# A helical minibinder against a Rudanella LytTR domain

An arginine, the middle of three in a row on one loop, marks the binding site on the target, an HTH LytTR-type domain-containing protein from Rudanella. The binder has 94 residues and meets it with two helices.

Target sequence: MKNLQPGMLHVPSYGPVVVQEITYLRAEGNYCYVYARPFIRPILCATPLAGFAQQLPGFLRPHKSYLVNPQHVDAFEQRPENTKCYRLRLRGGVVLPVARRRIGYTVAELVDAVGPLCRQ

Starting binder: GKLSPEEFLDISDALYNEMLNELRGIAHQARQLVLSGLSPSEDIIDEFERTGDYELLKRGVEEQKRYFEEYFPDYPKVIEYFDKVIELADEQIQ

Predicted complex (target, then binder):
């Protein structure tokens, strides 16, 4: 087993990835996609999202299928036509869902991680 | 009168978020395991949102409660949440 530098995540079959550069992870079937700057395409990995969630303290789980780096969150948005529908906008323009039942939890976790966000 | 499914969901969501906030105090790795274990109960609520079927909801949540009693016995706040949802559903069936 190779020793990893602090701030690195080992991604099986790929290698080390700088945690600060990870924007989010997405579950799909038996696979997980790791999105990290500066890469346009995600890294595909046969590891459950829960396994990465355990290794990434401070990342948000706003939805069962997404694990999000709060340092890349630009806004927490309520949809105007549905007051129960929220989403996270990332600094790169990606928009991710927030499960209805995790809205309050997600807000609390986000405030703890980055402080209150501007609603504009 | 009977709660509409939307009114039931509002109360259920508040109970769920209260329970999740109490889990924020446990170790990170354990919290992630419990969150993953809760995903099937979230699916049950999603199905209820589509069907409005309180009996189907109650049976599903009872099954999830038994699962947690067996595999996650150290988390009584999760069991309390399930009990509250079951009780609220029972009130709608009556």
């Amino acid at each position: 087993m190779k020793n990893l530098q602090p701030g690195m995540l080992h991604v099986p079959s790929y290698g080390p990835v700088v945690v600060q550069e990870i924007t989010y992870l997405r579950a799909e079937g038996n696979y997980c996609y790791v999105y990290a700057r500066p890469f346009i395409r995600p890294i595909l990995c046969a590891t459950p999202l829960a396994g990465f969630a355990q290794q990434l303290p401070g990342f948000l789980r706003p939805h069962k299928s997404y694990l999000v780096n709060p340092q890349h969150v630009d806004a927490f948005e309520q949809r105007p036509e549905n007051t129960k529908c929220y989403r996270l906008r990332l600094r790169g323009g990606v928009v991710l869902p927030v499960a209805r039942r995790r809205i309050g939890y997600t807000v609390a976790e986000l405030v703890d991680a980055v402080g209150p966000l501007c609603r504009q | 009168g009977k709660l509409s499914p939307e009114e039931f969901l509002d109360i259920s969501d508040a109970l769920y978020n209260e329970m999740l906030n109490e889990l924020r105090g446990i170790a990170h790795q354990a919290r992630q395991l419990v969150l993953s274990g809760l995903s099937p109960s979230e699916d049950i609520i999603d199905e209820f949102e589509r069907t409005g079927d309180y009996e189907l909801l109650k049976r599903g949540v009872e099954e999830q409660k038994r699962y947690f009693e067996e595999y996650f016995p150290d988390y009584p706040k999760v069991i309390e949440y399930f009990d509250k949802v079951i009780e609220l559903a029972d009130e709608q069936i009556q």

All structures and outcomes here are inferred by computation, and none is measured.

That arginine is target R101, flanked by R100 and R102. Acidic side chains from both binder helices face this loop, while binder L20, R24 and L35 lie against target Y105 on the adjoining helix. Each candidate is made from the incumbent, the best design so far.

## Around the target's Y105 and arginine loop

After N to L at position 21, in helix 1, the binder is predicted to hold the target more tightly than the starting design does. Binder N21 only grazes target Y105 and A108, and the leucine is similarly peripheral, brushing G104 as well. Binder L20 gains packing on target R102, while L9 loses it on R100. A nonpolar side chain plausibly suits the tyrosine and alanine better than an amide does. L21 is carried forward.

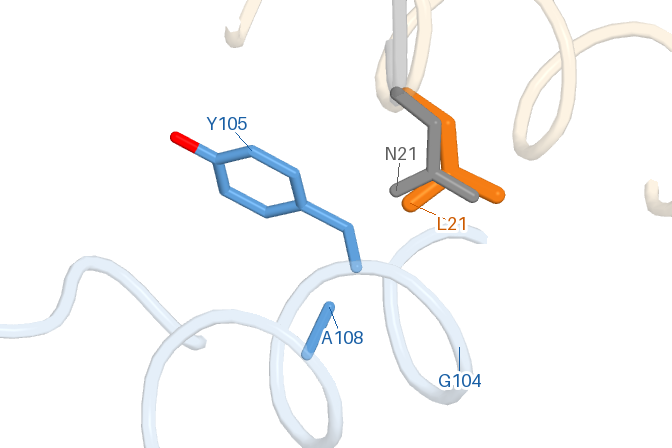
N to L at position 21 beside target G104, Y105 and A108, with the old side chain gray, the new one orange and target residues blue. Each close-up shows one of several predicted models, with close polar atoms joined by dashes; the text counts only contacts that most of the models share.

The next candidate tries I to D at position 45, in helix 2; modelled binding holds steady. The aspartate keeps the isoleucine's packing on target R101 and adds a salt bridge to it, but binder E6 loses its bridge to R100. Gain and loss may cancel, and the incumbent stays.

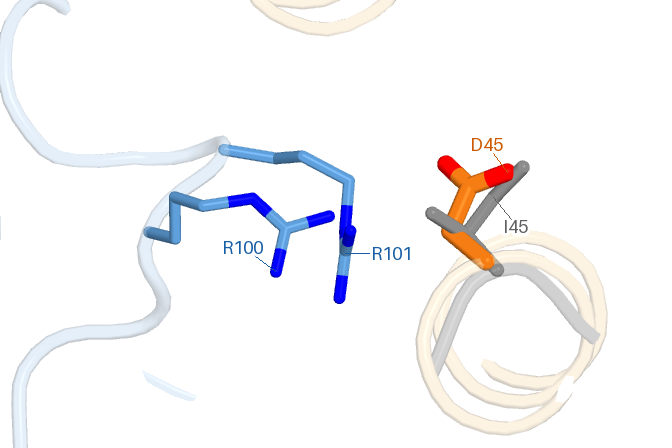
I to D at position 45, with target R100 and R101.

Together, I to V at position 11 and N to Q at position 17, both in helix 1, lower the predicted affinity. Position 11 makes no lasting target contact in either form. Binder N17 packs against target G104 and hydrogen-bonds to the backbone of G104 and Y105, whereas glutamine keeps only the bond to G104. Its extra length may fit poorly here, though the substitutions are not tested separately. Neither is kept.

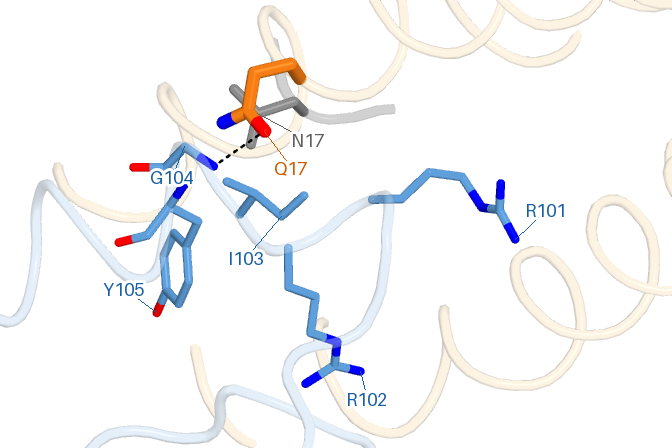
N to Q at position 17, with target R101 through Y105.

## Along the binder's second helix

The substitution S to D at position 39 boosts computed affinity. The serine just reaches target K64; the aspartate rests against that lysine and forms a salt bridge with target R61. A carboxylate seems to complement this basic patch better than a small neutral hydroxyl. D39 joins L21 in the incumbent.

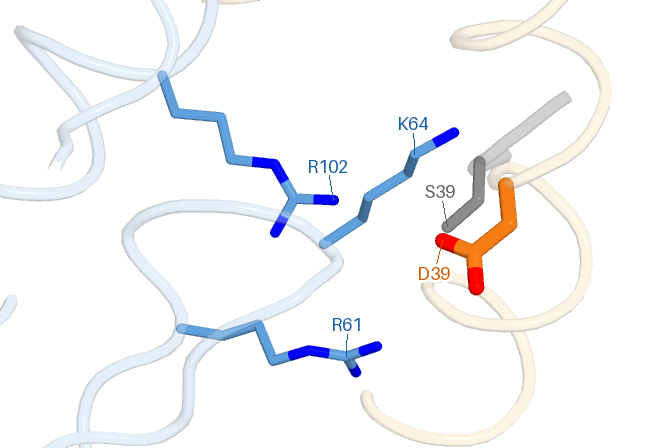
S to D at position 39, with target R61, K64 and R102.

Given L to S at position 33, predicted binding stays level. A glancing contact with target Q54 becomes a hydrogen bond, and the backbone of binder Q29 also bonds to Q54. Such bonds may do little more than replace bonds to water. L33 remains.

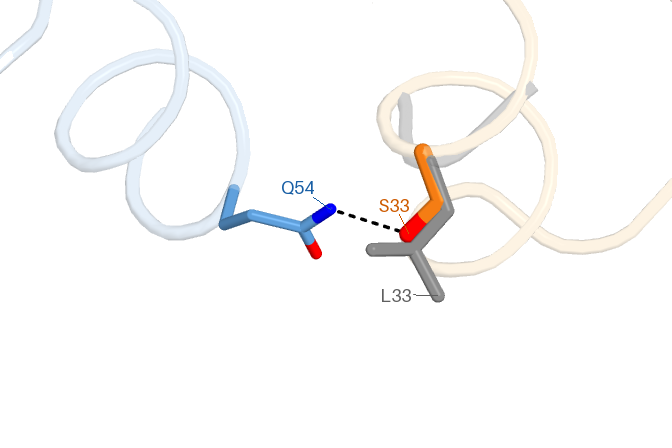
L to S at position 33, with target Q54.

After H to P at position 28, the binder is expected to hold on about as tightly as the incumbent does. Proline keeps the histidine's contact with target P57 but gives up Q54 and the hydrogen bond to the A53 backbone. Binder Q32 shifts from target Q54 to P57, and binder R31 settles against Y105, perhaps compensating. The proline is not adopted.

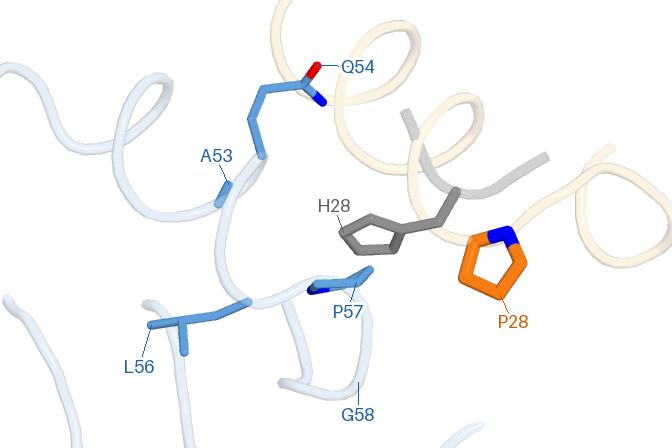
H to P at position 28, with target A53, Q54 and P57.

## Charged contacts on both binder helices

This candidate tries E to N at position 6 with Y to E at position 16, both in helix 1; modelled binding drops sharply. Binder E6 forms salt bridges with target K84 and R100, while asparagine finds no stable partner. Binder E16 lies against target R101 as the tyrosine does, and adds a salt bridge. That new pairing does not rescue the candidate, whose loss could stem from the missing acid, the missing ring or both. The pair is discarded.

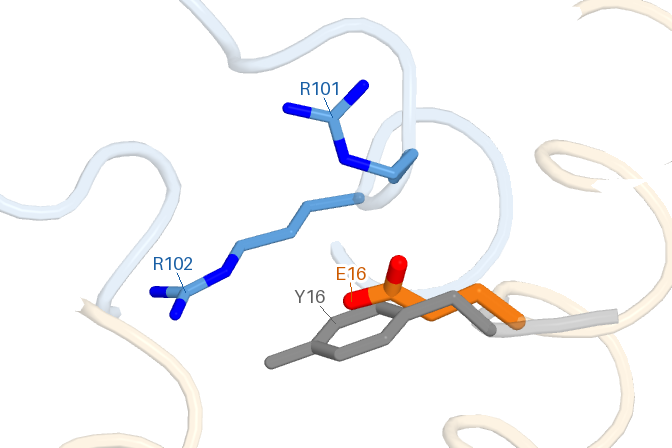
Y to E at position 16, with target R101 and R102.

Per the model, R to W at position 24 with D to Y at position 46 greatly lowers affinity. On helix 1, tryptophan preserves the arginine's packing on target Y105, A108 and E109 but cannot replace its salt bridges to E109 and D112. On helix 2, the tyrosine forfeits the aspartate's bridge to target R101. Lost charge pairing is a likely cause, though its share at each position is unknown. R24 and D46 stay.

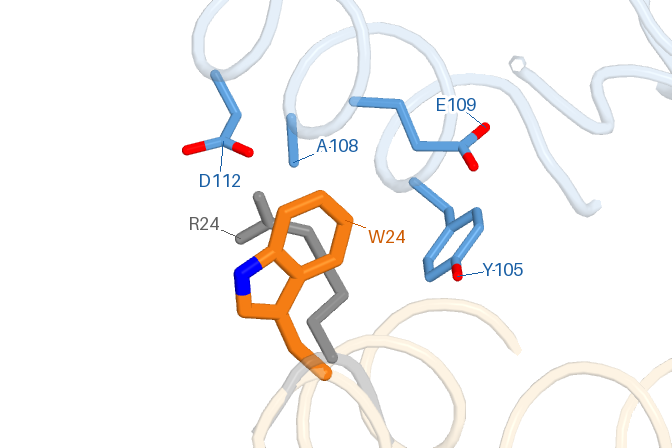
R to W at position 24, with target Y105, A108, E109 and D112.

The substitution E to M at position 42, in helix 2, severely compromises predicted affinity. Glutamate rests on target R101 and pairs with the charges of R101 and R102; methionine merely lies against R102. Binder E6 and D10 also lose their bridges to target R100, suggesting that the disturbance spreads along the loop. The incumbent stands.

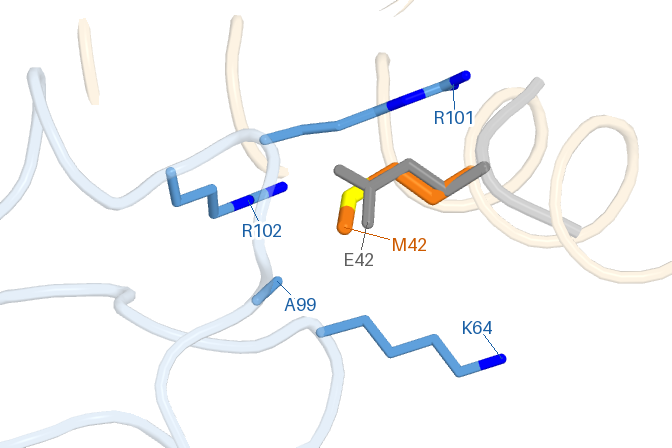
E to M at position 42, with target K64, A99, R101 and R102.

Given E to N at position 42, computed binding drops steeply. The shorter, neutral asparagine has no persistent target contact, and bridges from binder E6 to target R100 and from binder D39 to target R61 disappear. Neither a nonpolar nor a polar neutral side chain replaces glutamate, which points to its charge, perhaps along with its reach. E42 is retained.

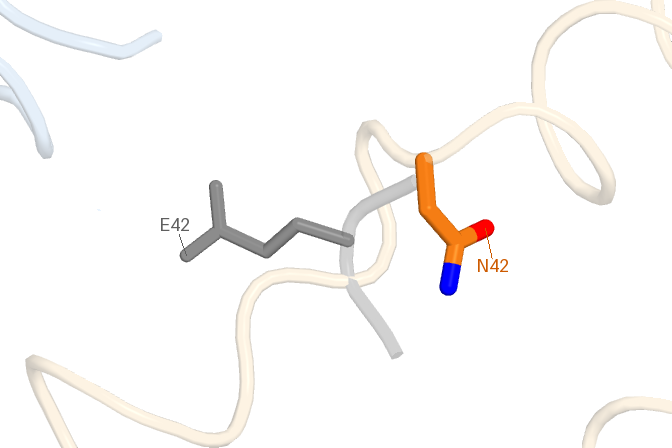
E to N at position 42, with the old binder laid onto the new pose and no target residue near enough to draw.

## Along the binder's first helix

After L to F at position 9 and Y to H at position 16, the binder is predicted to hold on more loosely than the incumbent does. Phenylalanine packs against target R100, which leucine only skims, and histidine keeps the contact with R101 while adding a hydrogen bond to its backbone. Binder N17 gains contacts with target R101 and R102 but stops packing on G104. These contacts do not readily explain the decline, and both substitutions are dropped.

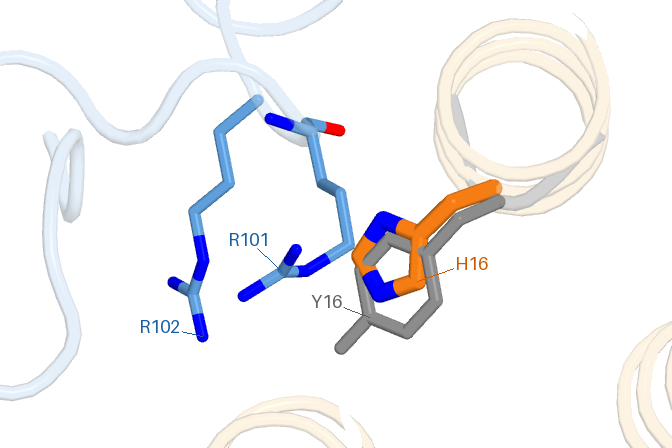
Y to H at position 16, with target R101 and R102.

The following candidate tries D to Q at position 13; modelled binding falls a long way. Binder D13 packs and forms salt bridges with target R100 and R101, whereas glutamine offers packing and a hydrogen bond to R101 alone. Binder E6 loses its bridge to R100, and D10 its bridges to K84 and R100. D13 appears to anchor this charged network, and it stays.

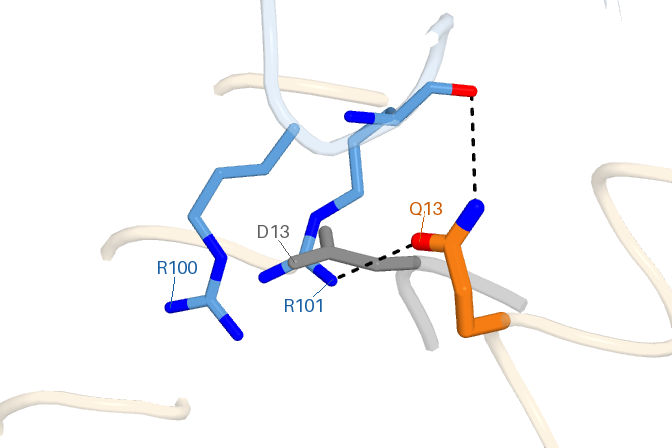
D to Q at position 13, with target R100 and R101.

Per the model, L to W at position 21 markedly lowers affinity. Tryptophan makes firmer contact with target A108, but binder N17, L20 and R24 lose their packing on target G104, R102 and E109, respectively. The large ring probably displaces its neighbours, so the benefit of a nonpolar residue here seems limited by size. L21 is kept.

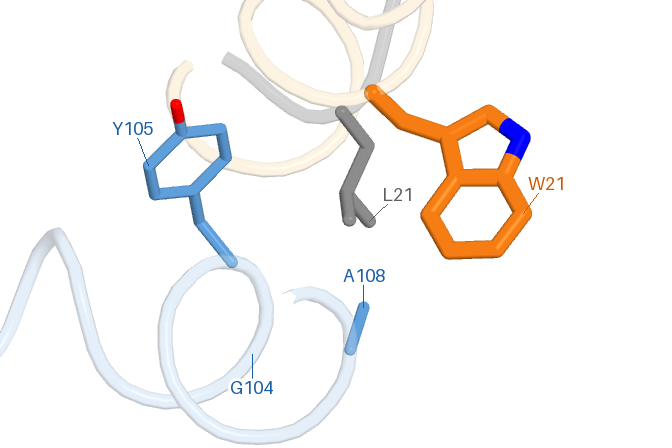
L to W at position 21, with target G104, Y105 and A108.

The substitution N to D at position 17 compromises predicted affinity. Aspartate keeps the packing on target G104 and the backbone hydrogen bonds to G104 and Y105, so the contacts leave the result unexplained. One possibility is the cost of partly burying a charge. N17 remains.

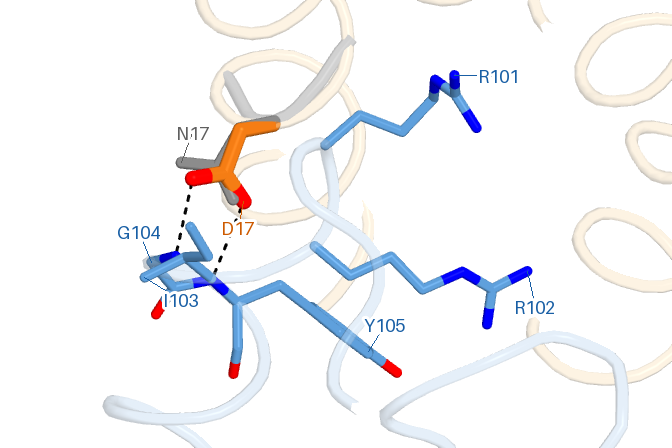
N to D at position 17, with target R101 through Y105.

## Where the second helix meets the target's helices

Given L to I at position 35 and I to Q at position 45, predicted binding rises. Binder I35 packs against target Y105, which the incumbent's leucine only brushes, and Q45 keeps the contact with target R101. A closer fit to the ring, a more polar neighbour for the arginine, or both could be responsible. Both substitutions enter the incumbent.

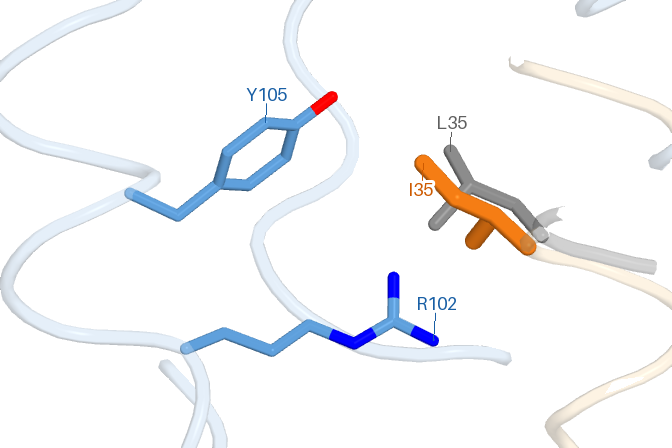
L to I at position 35, with target R102 and Y105.

After Q to V at position 32, the modelled binder holds on about as tightly as the incumbent does. Valine keeps the contacts with target A53 and Q54 and adds A50. Binder H28 and Q29 gain hydrogen bonds with Q54, while L33 loses its packing there. The rearrangement brings no clear benefit, so Q32 stays.

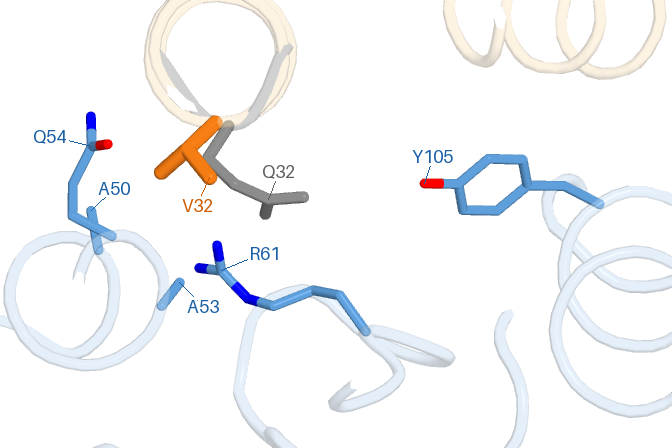
Q to V at position 32, with target A50, A53, Q54, R61 and Y105.

## The whole interface

The best design carries L21, I35, D39 and Q45. It is predicted to bind far better than the starting binder, and its interface is modelled with confidence.

Final binder: GKLSPEEFLDISDALYNEMLLELRGIAHQARQLVISGLDPSEDIQDEFERTGDYELLKRGVEEQKRYFEEYFPDYPKVIEYFDKVIELADEQIQ

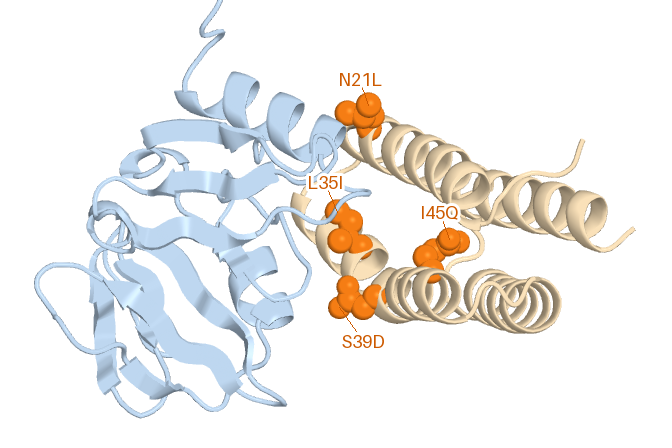
The final complex, with the target pale blue, the binder pale orange and side chains that differ from the start as orange spheres.

The predictions favor an acidic binder face against the target's R100 to R102 loop. Binder D13 and E42 have the clearest support, with E6, D10, D46 and E49 extending the network. Aspartate is also favored over serine at position 39, beside target K64, although its salt-bridge partner in the final complex is R102 rather than R61.

Around target Y105, they favor moderately sized nonpolar side chains: leucine at binder position 21, and isoleucine at 35, the latter tested only together with Q45. Asparagine at 17 suits the target backbone, and binder R24 complements target E109 and D112. The evidence for keeping binder E6, Y16, R24 and D46 comes only from paired substitutions.

Binder positions 28, 32 and 33, near target Q54, tolerate the substitutions tried without improving. The predictions argue against neutralizing the central acids, placing a bulky ring at 21 or a negative charge at 17, and assuming that an added contact is in itself a gain.